# A minibinder on a bacterial F420-dependent oxidoreductase

The surface covered by this 82-residue helical minibinder belongs to a bacterial TIGR03668 family PPOX class F420-dependent oxidoreductase. It spans strands bearing an arginine and several nonpolar side chains, a loop of mixed charge, and two short helical stretches. All structures and outcomes here are computed, with the predicted interface as the basis for judgment, and none is measured.

Target sequence: MRRRAEEAHVARMATVHPRGWAHLVPIVFVLEGGVLYTSVDAKPKRTPELRRIRNIRSNPQVTVLLDHYDEAWEELWWVRLRGPARILEEGEERARAVALLREKYPQYRDMPPQGAVIAVDVEEWRGWAWRSLQ

Starting binder: SKKDEVIRDIKEMDEDDPREAIMLMWILVDTFGKEINNKELQKLAKELKKYLKKADKVSDEENKKKYKKFKKKALKLLRKAS

Predicted structure:
Amino acid sequence: MRRRAEEAHVARMATVHPRGWAHLVPIVFVLEGGVLYTSVDAKPKRTPELRRIRNIRSNPQVTVLLDHYDEAWEELWWVRLRGPARILEEGEERARAVALLREKYPQYRDMPPQGAVIAVDVEEWRGWAWRSLQ
Amino acid sequence: SKKDEVIRDIKEMDEDDPREAIMLMWILVDTFGKEINNKELQKLAKELKKYLKKADKVSDEENKKKYKKFKKKALKLLRKAS
């Protein structure tokens, strides 16, 4: 299942609002060494932090779902990742994550991510594939 | 289908973070448009990229309006794509 997760282009990331409800959005990402990295765009001056960032500062637990959406049921799979998130605003780990993102997404080679990187330390992997059950 | 996945991804974007949503839309439209060699999607990708160069210099209200226009155009073009 790990190879399918690494090859996926878009994932869904859930963060926990301070009131307890989930904030769920699509993300682009890389997986490296048991860590999921996703960048956020640069914040303009005098704007609030993104909901995801505020949620992570309040509760670092993140869930990420990767799936393959197909009407052919034998091609169905999903992977669920869970773990605490760290917010990388600078430093070597952020620079490495940006390099990995630019390798996977050519658009980031033209316009490198300028904002924070969210790093999810994956503690739990769960997966299912229809083909694996057959 | 990959087209259906891209449509789903665009529909799920958070309009309350419009610059982030425009960036993600650019990545998706550019990637898919090149993959299927669709000239209209490739043209939209160029428009998205050009806008992103100034998106941090305008208000969130302006970015939200532009995001809604880009989303409508992207979904229209994606539904047409073979």
């Amino acid at each position: 299942m790990r190879r399918r997760a690494e090859e996926a282009h878009v994932a869904r990331m859930a963060t926990v609002h301070p009131r307890g409800w989930a904030h769920l959005v699509p993300i682009v990402f890389v997986l490296e060494g048991g860590v999921l990295y996703t960048s956020v765009d640069a914040k303009p001056k005098r704007t609030p932090e993104l909901r995801r960032i505020r949620n992570i500062r309040s509760n670092p637990q993140v869930t990420v779902l990767l799936d393959h959406y197909d009407e052919a049921w034998e091609e169905l799979w999903w992977v669920r990742l869970r773990g605490p998130a760290r917010i990388l605003e600078e430093g070597e780990e952020r620079a490495r994550a940006v390099a990995l993102l630019r390798e996977k997404y050519p658009q980031y080679r033209d316009m490198p991510p300028q904002g924070a990187v969210i790093a999810v330390d994956v503690e739990e992997w769960r997966g299912w594939a229809w083909r694996s059950l057959q | 289908s990959k087209k259906d996945e891209v449509i789903r991804d665009i529909k799920e974007m958070d309009e309350d973070d419009p610059r982030e949503a425009i960036m993600l839309m650019w990545i998706l439209v550019d990637t898919f448009g090149k993959e299927i060699n669709n000239k209209e999607l490739q043209k939209l990708a160029k428009e998205l990229k050009k806008y992103l160069k100034k998106a941090d210099k305008v208000s969130d209200e302006e970015n939200k309006k532009k995001y809604k226009k880009f989303k409508k155009k992207a979904l229209k073009l994606l539904r047409k794509a073979s």

Each round makes two changes to the best binder so far, called the baseline. The changes carry forward only if the variant improves on it.

## The target's strands and the helix around Gln107

Round 1 combines p.Arg8Met and p.Ile27Thr, and the predicted effect on binding is severely detrimental. In the baseline, Arg8 on helix 1 forms a salt bridge with target Asp67, while Ile27 on helix 2 rests against target Val28, Gln107 and Tyr108. The variant cannot be placed reliably on the target. A smaller, polar threonine plausibly suits that largely nonpolar patch poorly, though either change could be responsible.

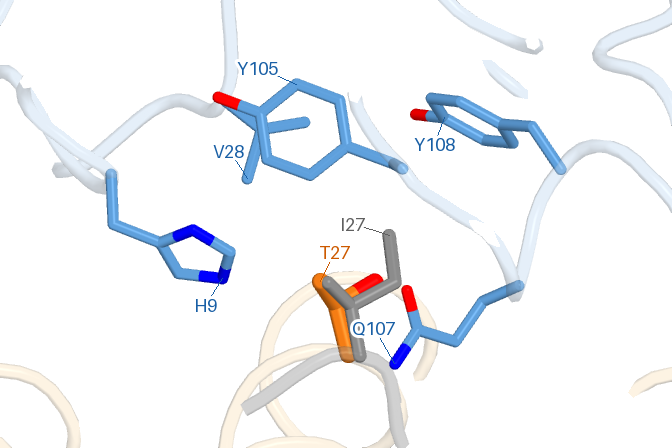
The site of p.Ile27Thr near target Val28, Gln107 and Tyr108, with the old side chain gray, the new one orange and target residues blue. The close-ups each come from a single predicted structure, whose polar contacts are dashed; the discussion ignores those that don't recur across predictions.

In round 2, p.Asp4Glu with p.Arg19Met leaves predicted binding essentially unchanged. Position 4 on helix 1 makes no lasting contact with either side chain. On helix 2, Arg19 only grazes the target loop from Asp41 to Lys43; methionine settles against Lys43, to no evident benefit.

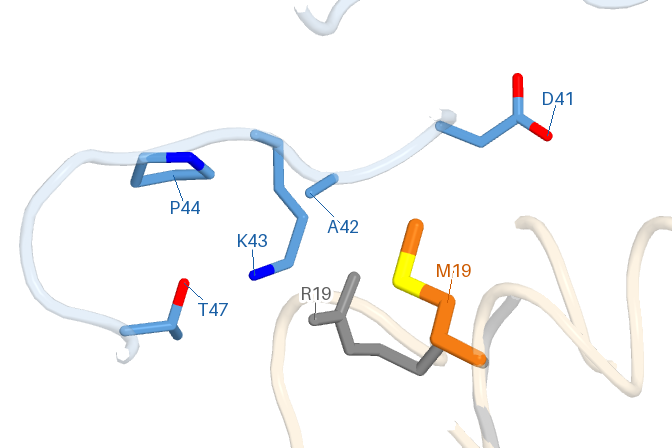
The p.Arg19Met change beside target Asp41, Ala42 and Lys43.

The round 3 variant, p.Arg8Ser with p.Lys53Arg, is predicted to bind much like the baseline. Serine gives up the salt bridge to target Asp67 but also removes a positive charge near target Arg12, and the two effects may cancel. Position 53 on helix 3 only brushes target Met111, before and after.

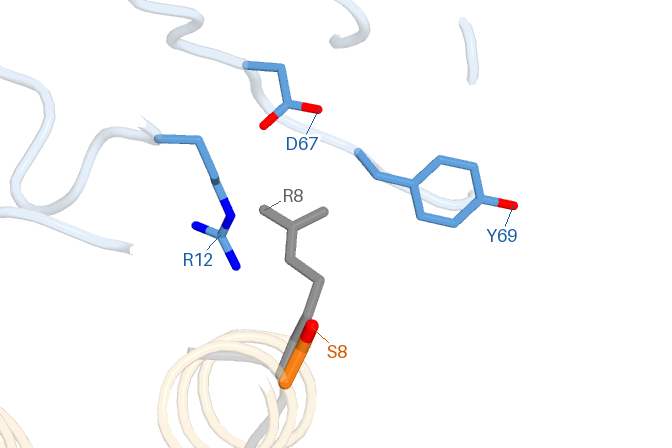
The p.Arg8Ser change with target Arg12, Asp67 and Tyr69.

For the binder carrying p.Glu12Gln and p.Met13Phe in round 4, modelled association is on par with the baseline. Position 12 on helix 1 trades its salt bridge with target Arg12 for a hydrogen bond and stays against target Pro26. In the following loop, Phe13 meets that proline more fully than methionine does, perhaps compensating. Binder Leu24 shifts from Pro26 to target Val28, and binder Glu20 loses its hydrogen bond to the target Asp41 backbone.

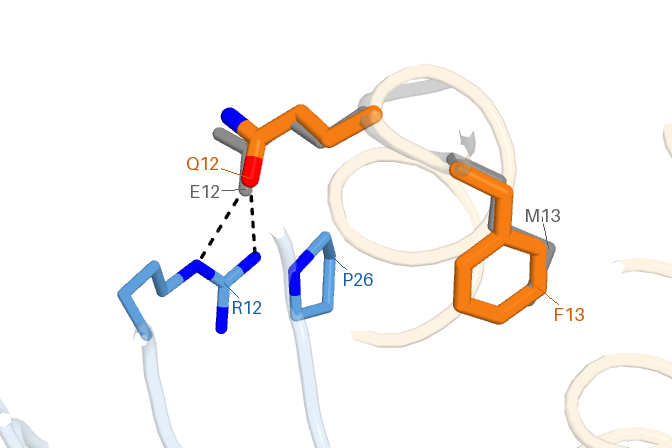
The p.Glu12Gln and p.Met13Phe changes with target Arg12 and Pro26.

Round 5 pairs p.Arg8Trp with p.Lys49Arg and shows poorer predicted binding. Arg49 on helix 3 preserves the lysine's salt bridge with target Asp110, whereas Trp8 loses the bridge to target Asp67 and hardly reaches target Arg12. Since the variant with serine tolerates that loss, the bulky ring may be the difficulty, although the contacts do not show how.

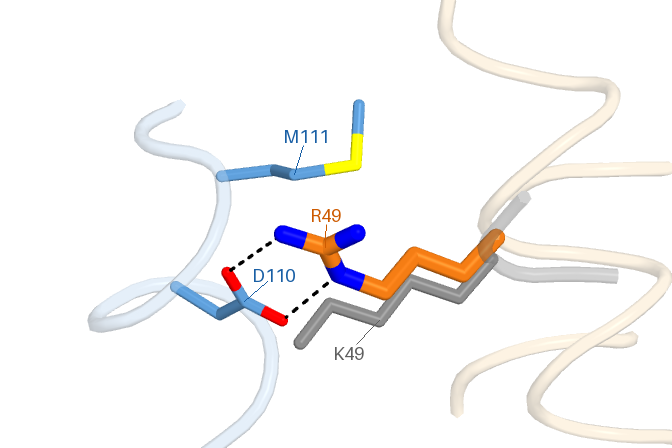
The p.Lys49Arg change with target Asp110 and Met111.

With p.Glu12Gln and p.Asp30Leu in round 6, predicted affinity is lower. Gln12 again holds target Arg12 by a hydrogen bond in place of a salt bridge. Leu30 on helix 2 still touches target Gln107 but cannot hydrogen-bond to it as aspartate does, and a new bond from the binder's Ile27 backbone apparently does not make up the difference. Round 4 points suspicion toward the leucine, unless Phe13 masks a cost of glutamine there.

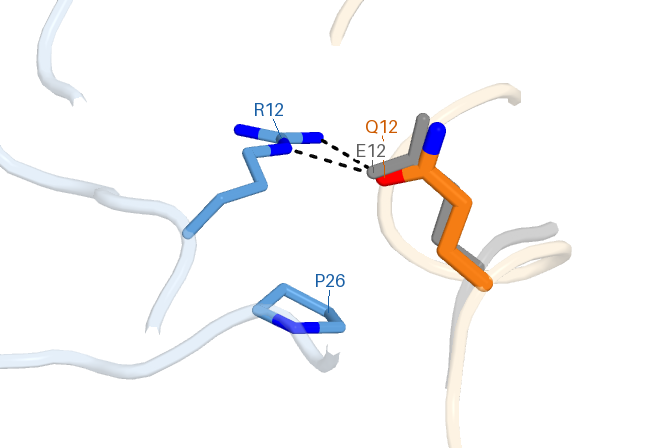
The p.Glu12Gln change with target Arg12 and Pro26.

## The target's loop from Asp41 to the Arg52 helix

Round 7 introduces p.Arg19Tyr and p.Asn63Leu, which together are predicted to benefit binding. Tyr19 lies along target Asp41, Ala42 and Lys43, which arginine only skims. Leu63 on helix 4 also meets Lys43, where asparagine has no stable contact. That lysine gains a hydrogen bond to the binder's Val58 backbone and a salt bridge with binder Asp60. The pair probably suits lysine's dual character, covering its hydrocarbon stem while polar partners hold its charged tip. Both changes enter the baseline.

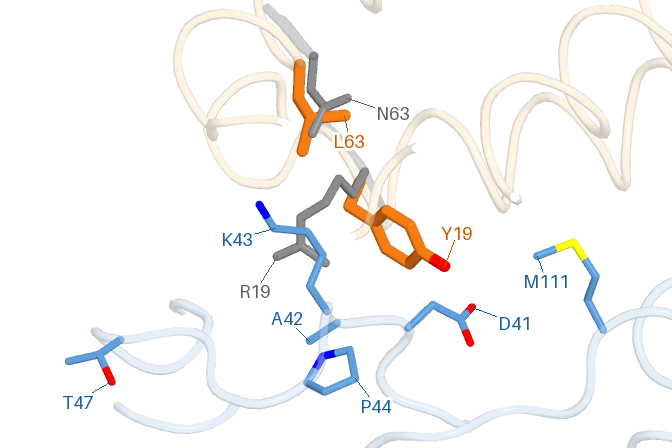
The p.Arg19Tyr and p.Asn63Leu changes with target Asp41, Ala42 and Lys43.

In round 8, p.Asp17Glu with p.Glu20Asn strengthens predicted binding. Asp17, in the loop before helix 2, touches only target Leu50. Glutamate, one methylene longer, adds a hydrogen bond to the target Arg51 backbone and a salt bridge with target Arg52. On helix 2, Asn20 keeps the hydrogen bond to the target Asp41 backbone without placing a like charge beside that aspartate. It also meets Leu50 and replaces the Glu20 salt bridge to Arg52 with a hydrogen bond. Both changes carry forward, and this variant becomes the baseline.

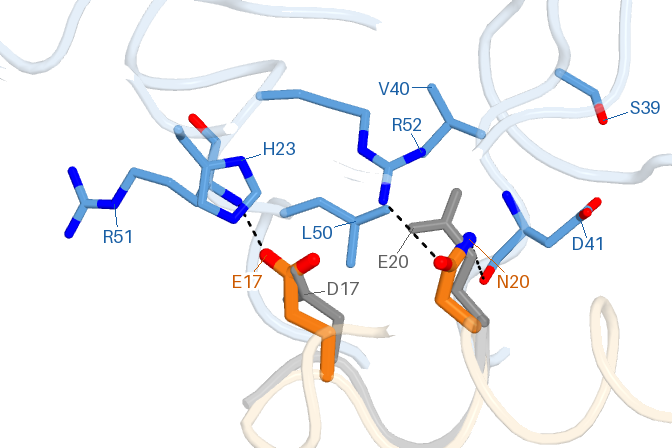
The p.Asp17Glu and p.Glu20Asn changes with target Asp41, Leu50, Arg51 and Arg52.

The round 9 variant, p.Leu24Val with p.Asp30Ser, is a weaker binder in the prediction. Leu24 on helix 2 covers target Pro26 and Val28, but the shorter valine leaves both and merely grazes target Asp41. Ser30 retains the hydrogen bond to target Gln107 without the accompanying packing. Lost surface fit is the likely cost, despite new contacts from binder Ile27 to target Tyr105 and Gln107.

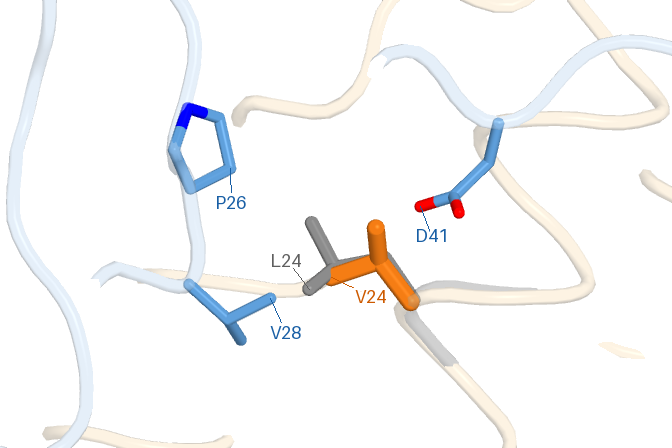
The p.Leu24Val change with target Pro26, Val28 and Asp41.

For the binder carrying p.Glu17Asp and p.Asn38Asp in round 10, computed association is disfavored relative to the baseline. Asp17 keeps target Leu50 but loses the bonds to target Arg51 and Arg52. Loop position 38 stays clear of the target, so the shorter reach at 17 is the likelier cause.

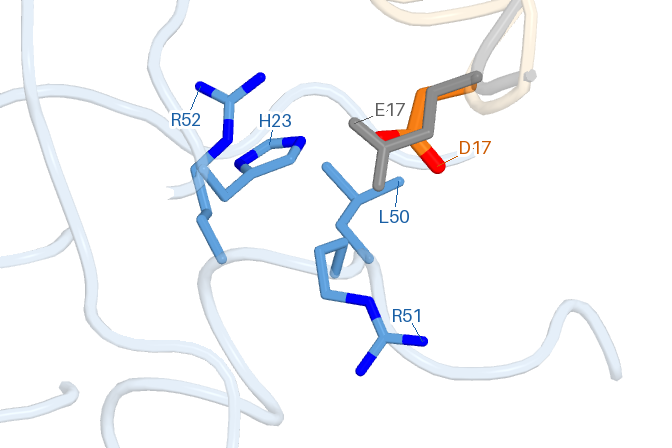
The p.Glu17Asp change with target Leu50, Arg51 and Arg52.

## Along the binder's first and third helices

Round 11, with p.Asp4Tyr and p.Arg8Gln, shows about the same predicted binding. Tyr4 finds no partner. Gln8, like serine earlier, sheds both the attraction to target Asp67 and the repulsion from target Arg12.

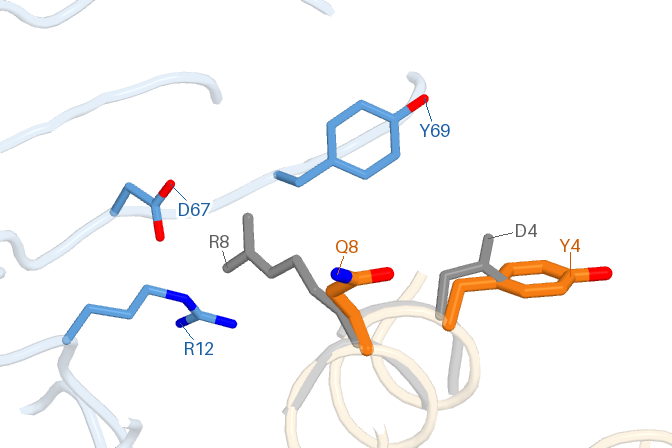
The p.Asp4Tyr and p.Arg8Gln changes, with target Arg12, Asp67 and Tyr69.

With p.Leu52Lys and p.Lys57Ile in round 12, both on helix 3, expected affinity is similar to the baseline's. Lys52 keeps leucine's contact with target Met111 and adds a salt bridge to target Asp41, while position 57 remains unengaged. Binder Met23 gains contact with target Tyr108 and Met111, but binder Asn20 loses its bond to target Arg52. An added salt bridge need not bring a net gain.

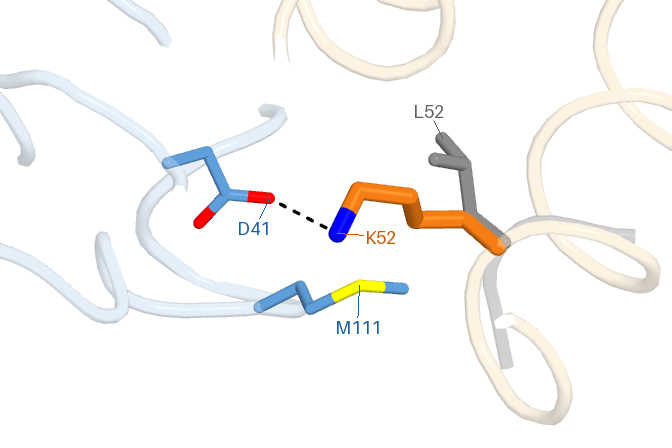
The p.Leu52Lys change with target Asp41 and Met111.

Round 13 joins p.Glu17Asp to p.Ala55Ile, a combination predicted to be detrimental. Asp17 again falls short of target Arg51 and Arg52. Ile55 on helix 3 approaches target Lys43 as lightly as alanine does, and binder Leu63 loses its contact with that lysine. The repeated decline with a different partner change strengthens the case for glutamate at 17.

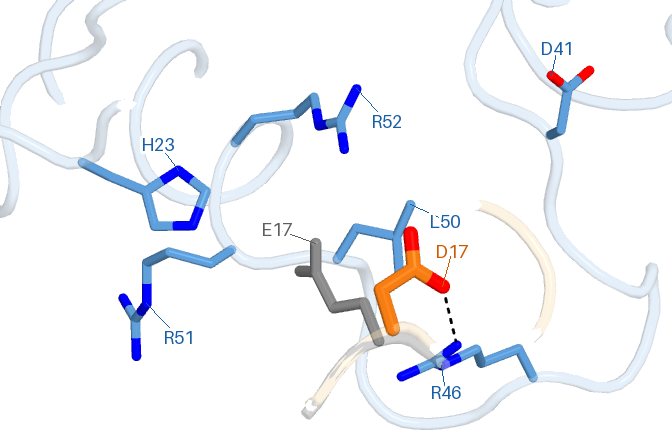
The p.Glu17Asp change with target Arg46, Leu50, Arg51 and Arg52.

## Around target Arg12, Lys43 and Arg52

In round 14, p.Asp9Ser with p.Glu12Arg weakens predicted binding. Both original acids on helix 1 form salt bridges with target Arg12. Ser9 offers only a hydrogen bond and moves from target Val10 to Pro26, while the binder's new arginine just brushes the target strand from Leu24 to Pro26. Binder Arg8 also loses target Asp67. New contacts from binder Met23 to target Tyr108 and binder Asp60 to target Arg46 seem unable to offset the lost charge pairing.

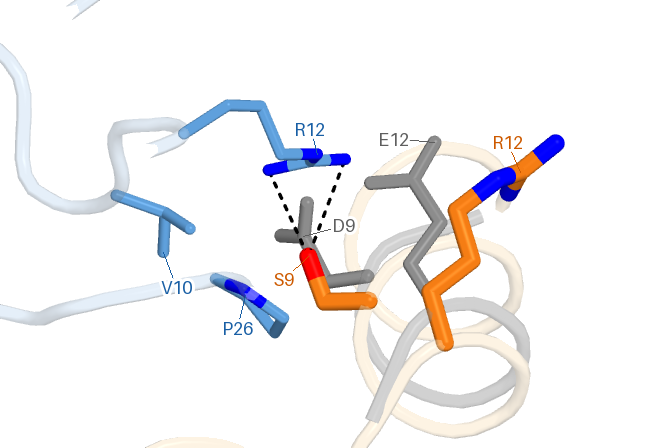
The p.Asp9Ser and p.Glu12Arg changes with target Val10, Arg12 and Pro26.

The round 15 variant, p.Glu12Lys with p.Glu17Lys, is predicted to be a far weaker binder. No dependable bound arrangement emerges. The baseline glutamates pair with target Arg12 and Arg52, so reversing both charges probably turns attraction into repulsion at two separate sites.

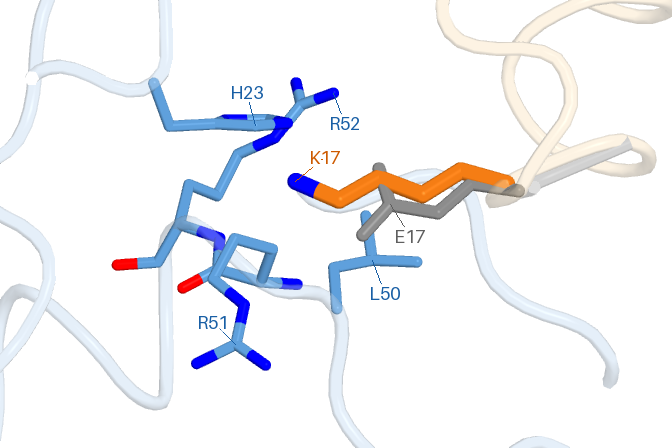
The p.Glu17Lys change near target Leu50, Arg51 and Arg52, with the variant superimposed on the earlier design's pose.

For the binder carrying p.Asp4Tyr and p.Asp60Asn in round 16, predicted association matches the baseline. Tyr4 again stays off the target. Asn60 on helix 4 gives up the salt bridge with target Lys43 and lightly touches target Thr47, while binder Asn20 draws against target Asp41. That bridge appears dispensable, perhaps because the lysine retains its other partners.

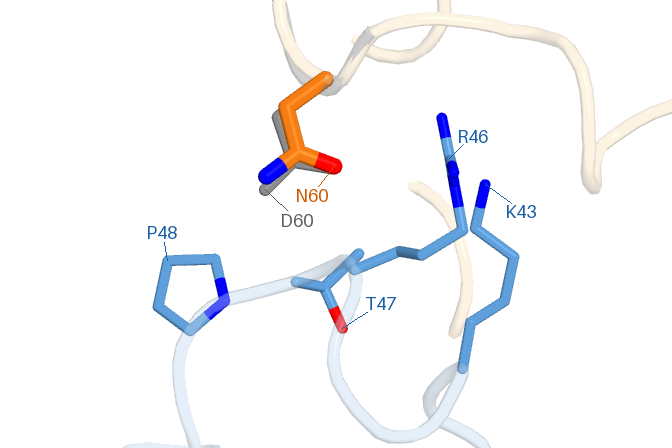
The p.Asp60Asn change with target Lys43, Arg46 and Thr47.

Round 17 brings together p.Arg8Asn and p.Met13Trp and shows much poorer predicted binding. Asn8 loses touch with the target. Trp13 rests on target Pro26, but binder Glu12 loses that proline, and hydrogen bonds vanish from binder Asp14 to target His23 and from binder Glu17 to the target Arg51 backbone. Because other polar replacements at 8 and phenylalanine at 13 are tolerated, the larger indole may be displacing the loop.

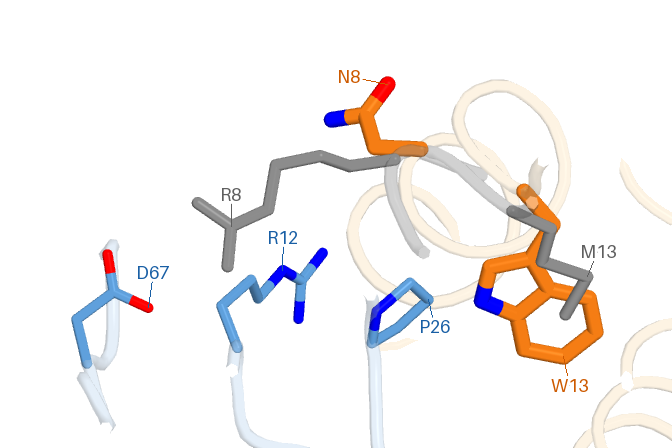
The p.Arg8Asn and p.Met13Trp changes with target Arg12, Pro26 and Asp67.

With p.Asn20Asp and p.Lys49Arg in round 18, computed affinity is similar. Asp20 keeps its contacts with target Leu50 and the Asp41 backbone. It gains a salt bridge to target Arg52 but puts a like charge beside Asp41, possibly an even trade. Arg49 again holds target Asp110, which suggests that tryptophan is the liability in round 5.

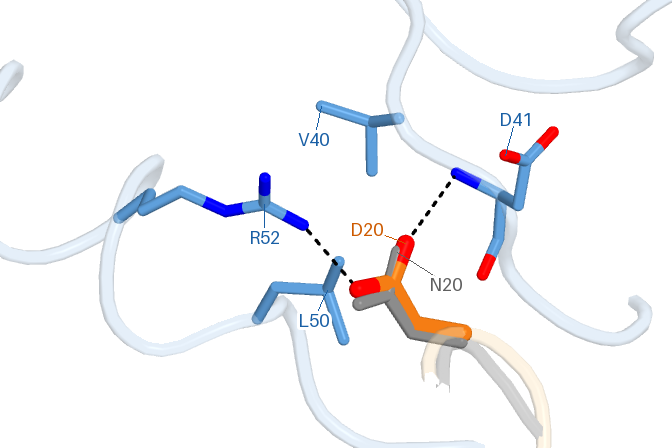
The p.Asn20Asp change with target Asp41, Leu50 and Arg52.

Round 19 combines p.Asp4Trp and p.Val58Tyr, and the predicted effect on binding is neutral. Position 4 still makes no steady contact. Loop position 58 bonds to target Lys43 through its backbone, which tyrosine supplies as well as valine does.

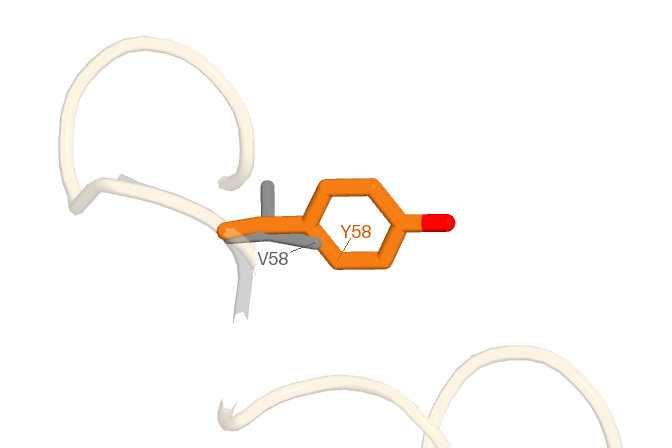
The p.Val58Tyr change, with no target residue near enough to be drawn.

## The interface as a whole

The best design is the round 8 variant, carrying p.Asp17Glu, p.Arg19Tyr, p.Glu20Asn and p.Asn63Leu. It is predicted to bind far better than the starting binder, and its interface is modelled with confidence.

Final binder: SKKDEVIRDIKEMDEDEPYNAIMLMWILVDTFGKEINNKELQKLAKELKKYLKKADKVSDEELKKKYKKFKKKALKLLRKAS

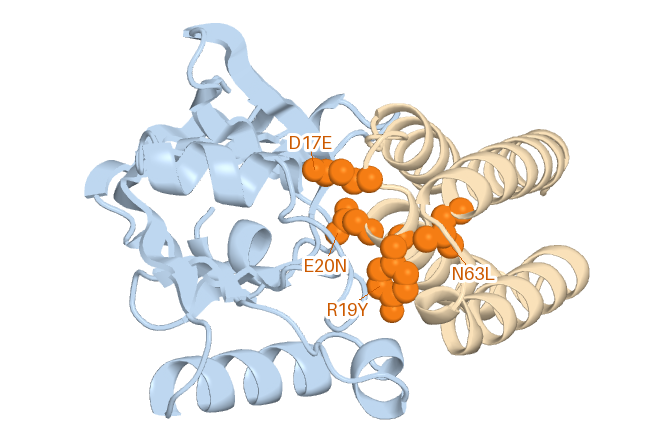
The whole final complex, with the target pale blue, the binder pale orange and side chains that differ from the start as orange spheres.

The predictions favor a binder that meets the target's arginines with acids of sufficient reach: Asp9 and Glu12 for target Arg12, and Glu17 for target Arg52. Beside Glu17, position 20 accepts either asparagine or aspartate. Target Lys43 suits the combined cover of Tyr19 and Leu63. On helix 2, the favored pattern keeps full-sized nonpolar side chains at 24 and 27 over target Pro26, Val28 and Tyr108, with Asp30 hydrogen-bonded to target Gln107. Either lysine or arginine at binder position 49 can serve target Asp110.

Binder positions 4, 53, 57, 58 and 60 tolerate the replacements tried. With the caution that every change is judged as half of a pair, the predictions disfavor positive charge at 12 or 17, shorter side chains at 17, 24 or 27, leucine or serine at 30, and tryptophan at 8 or 13.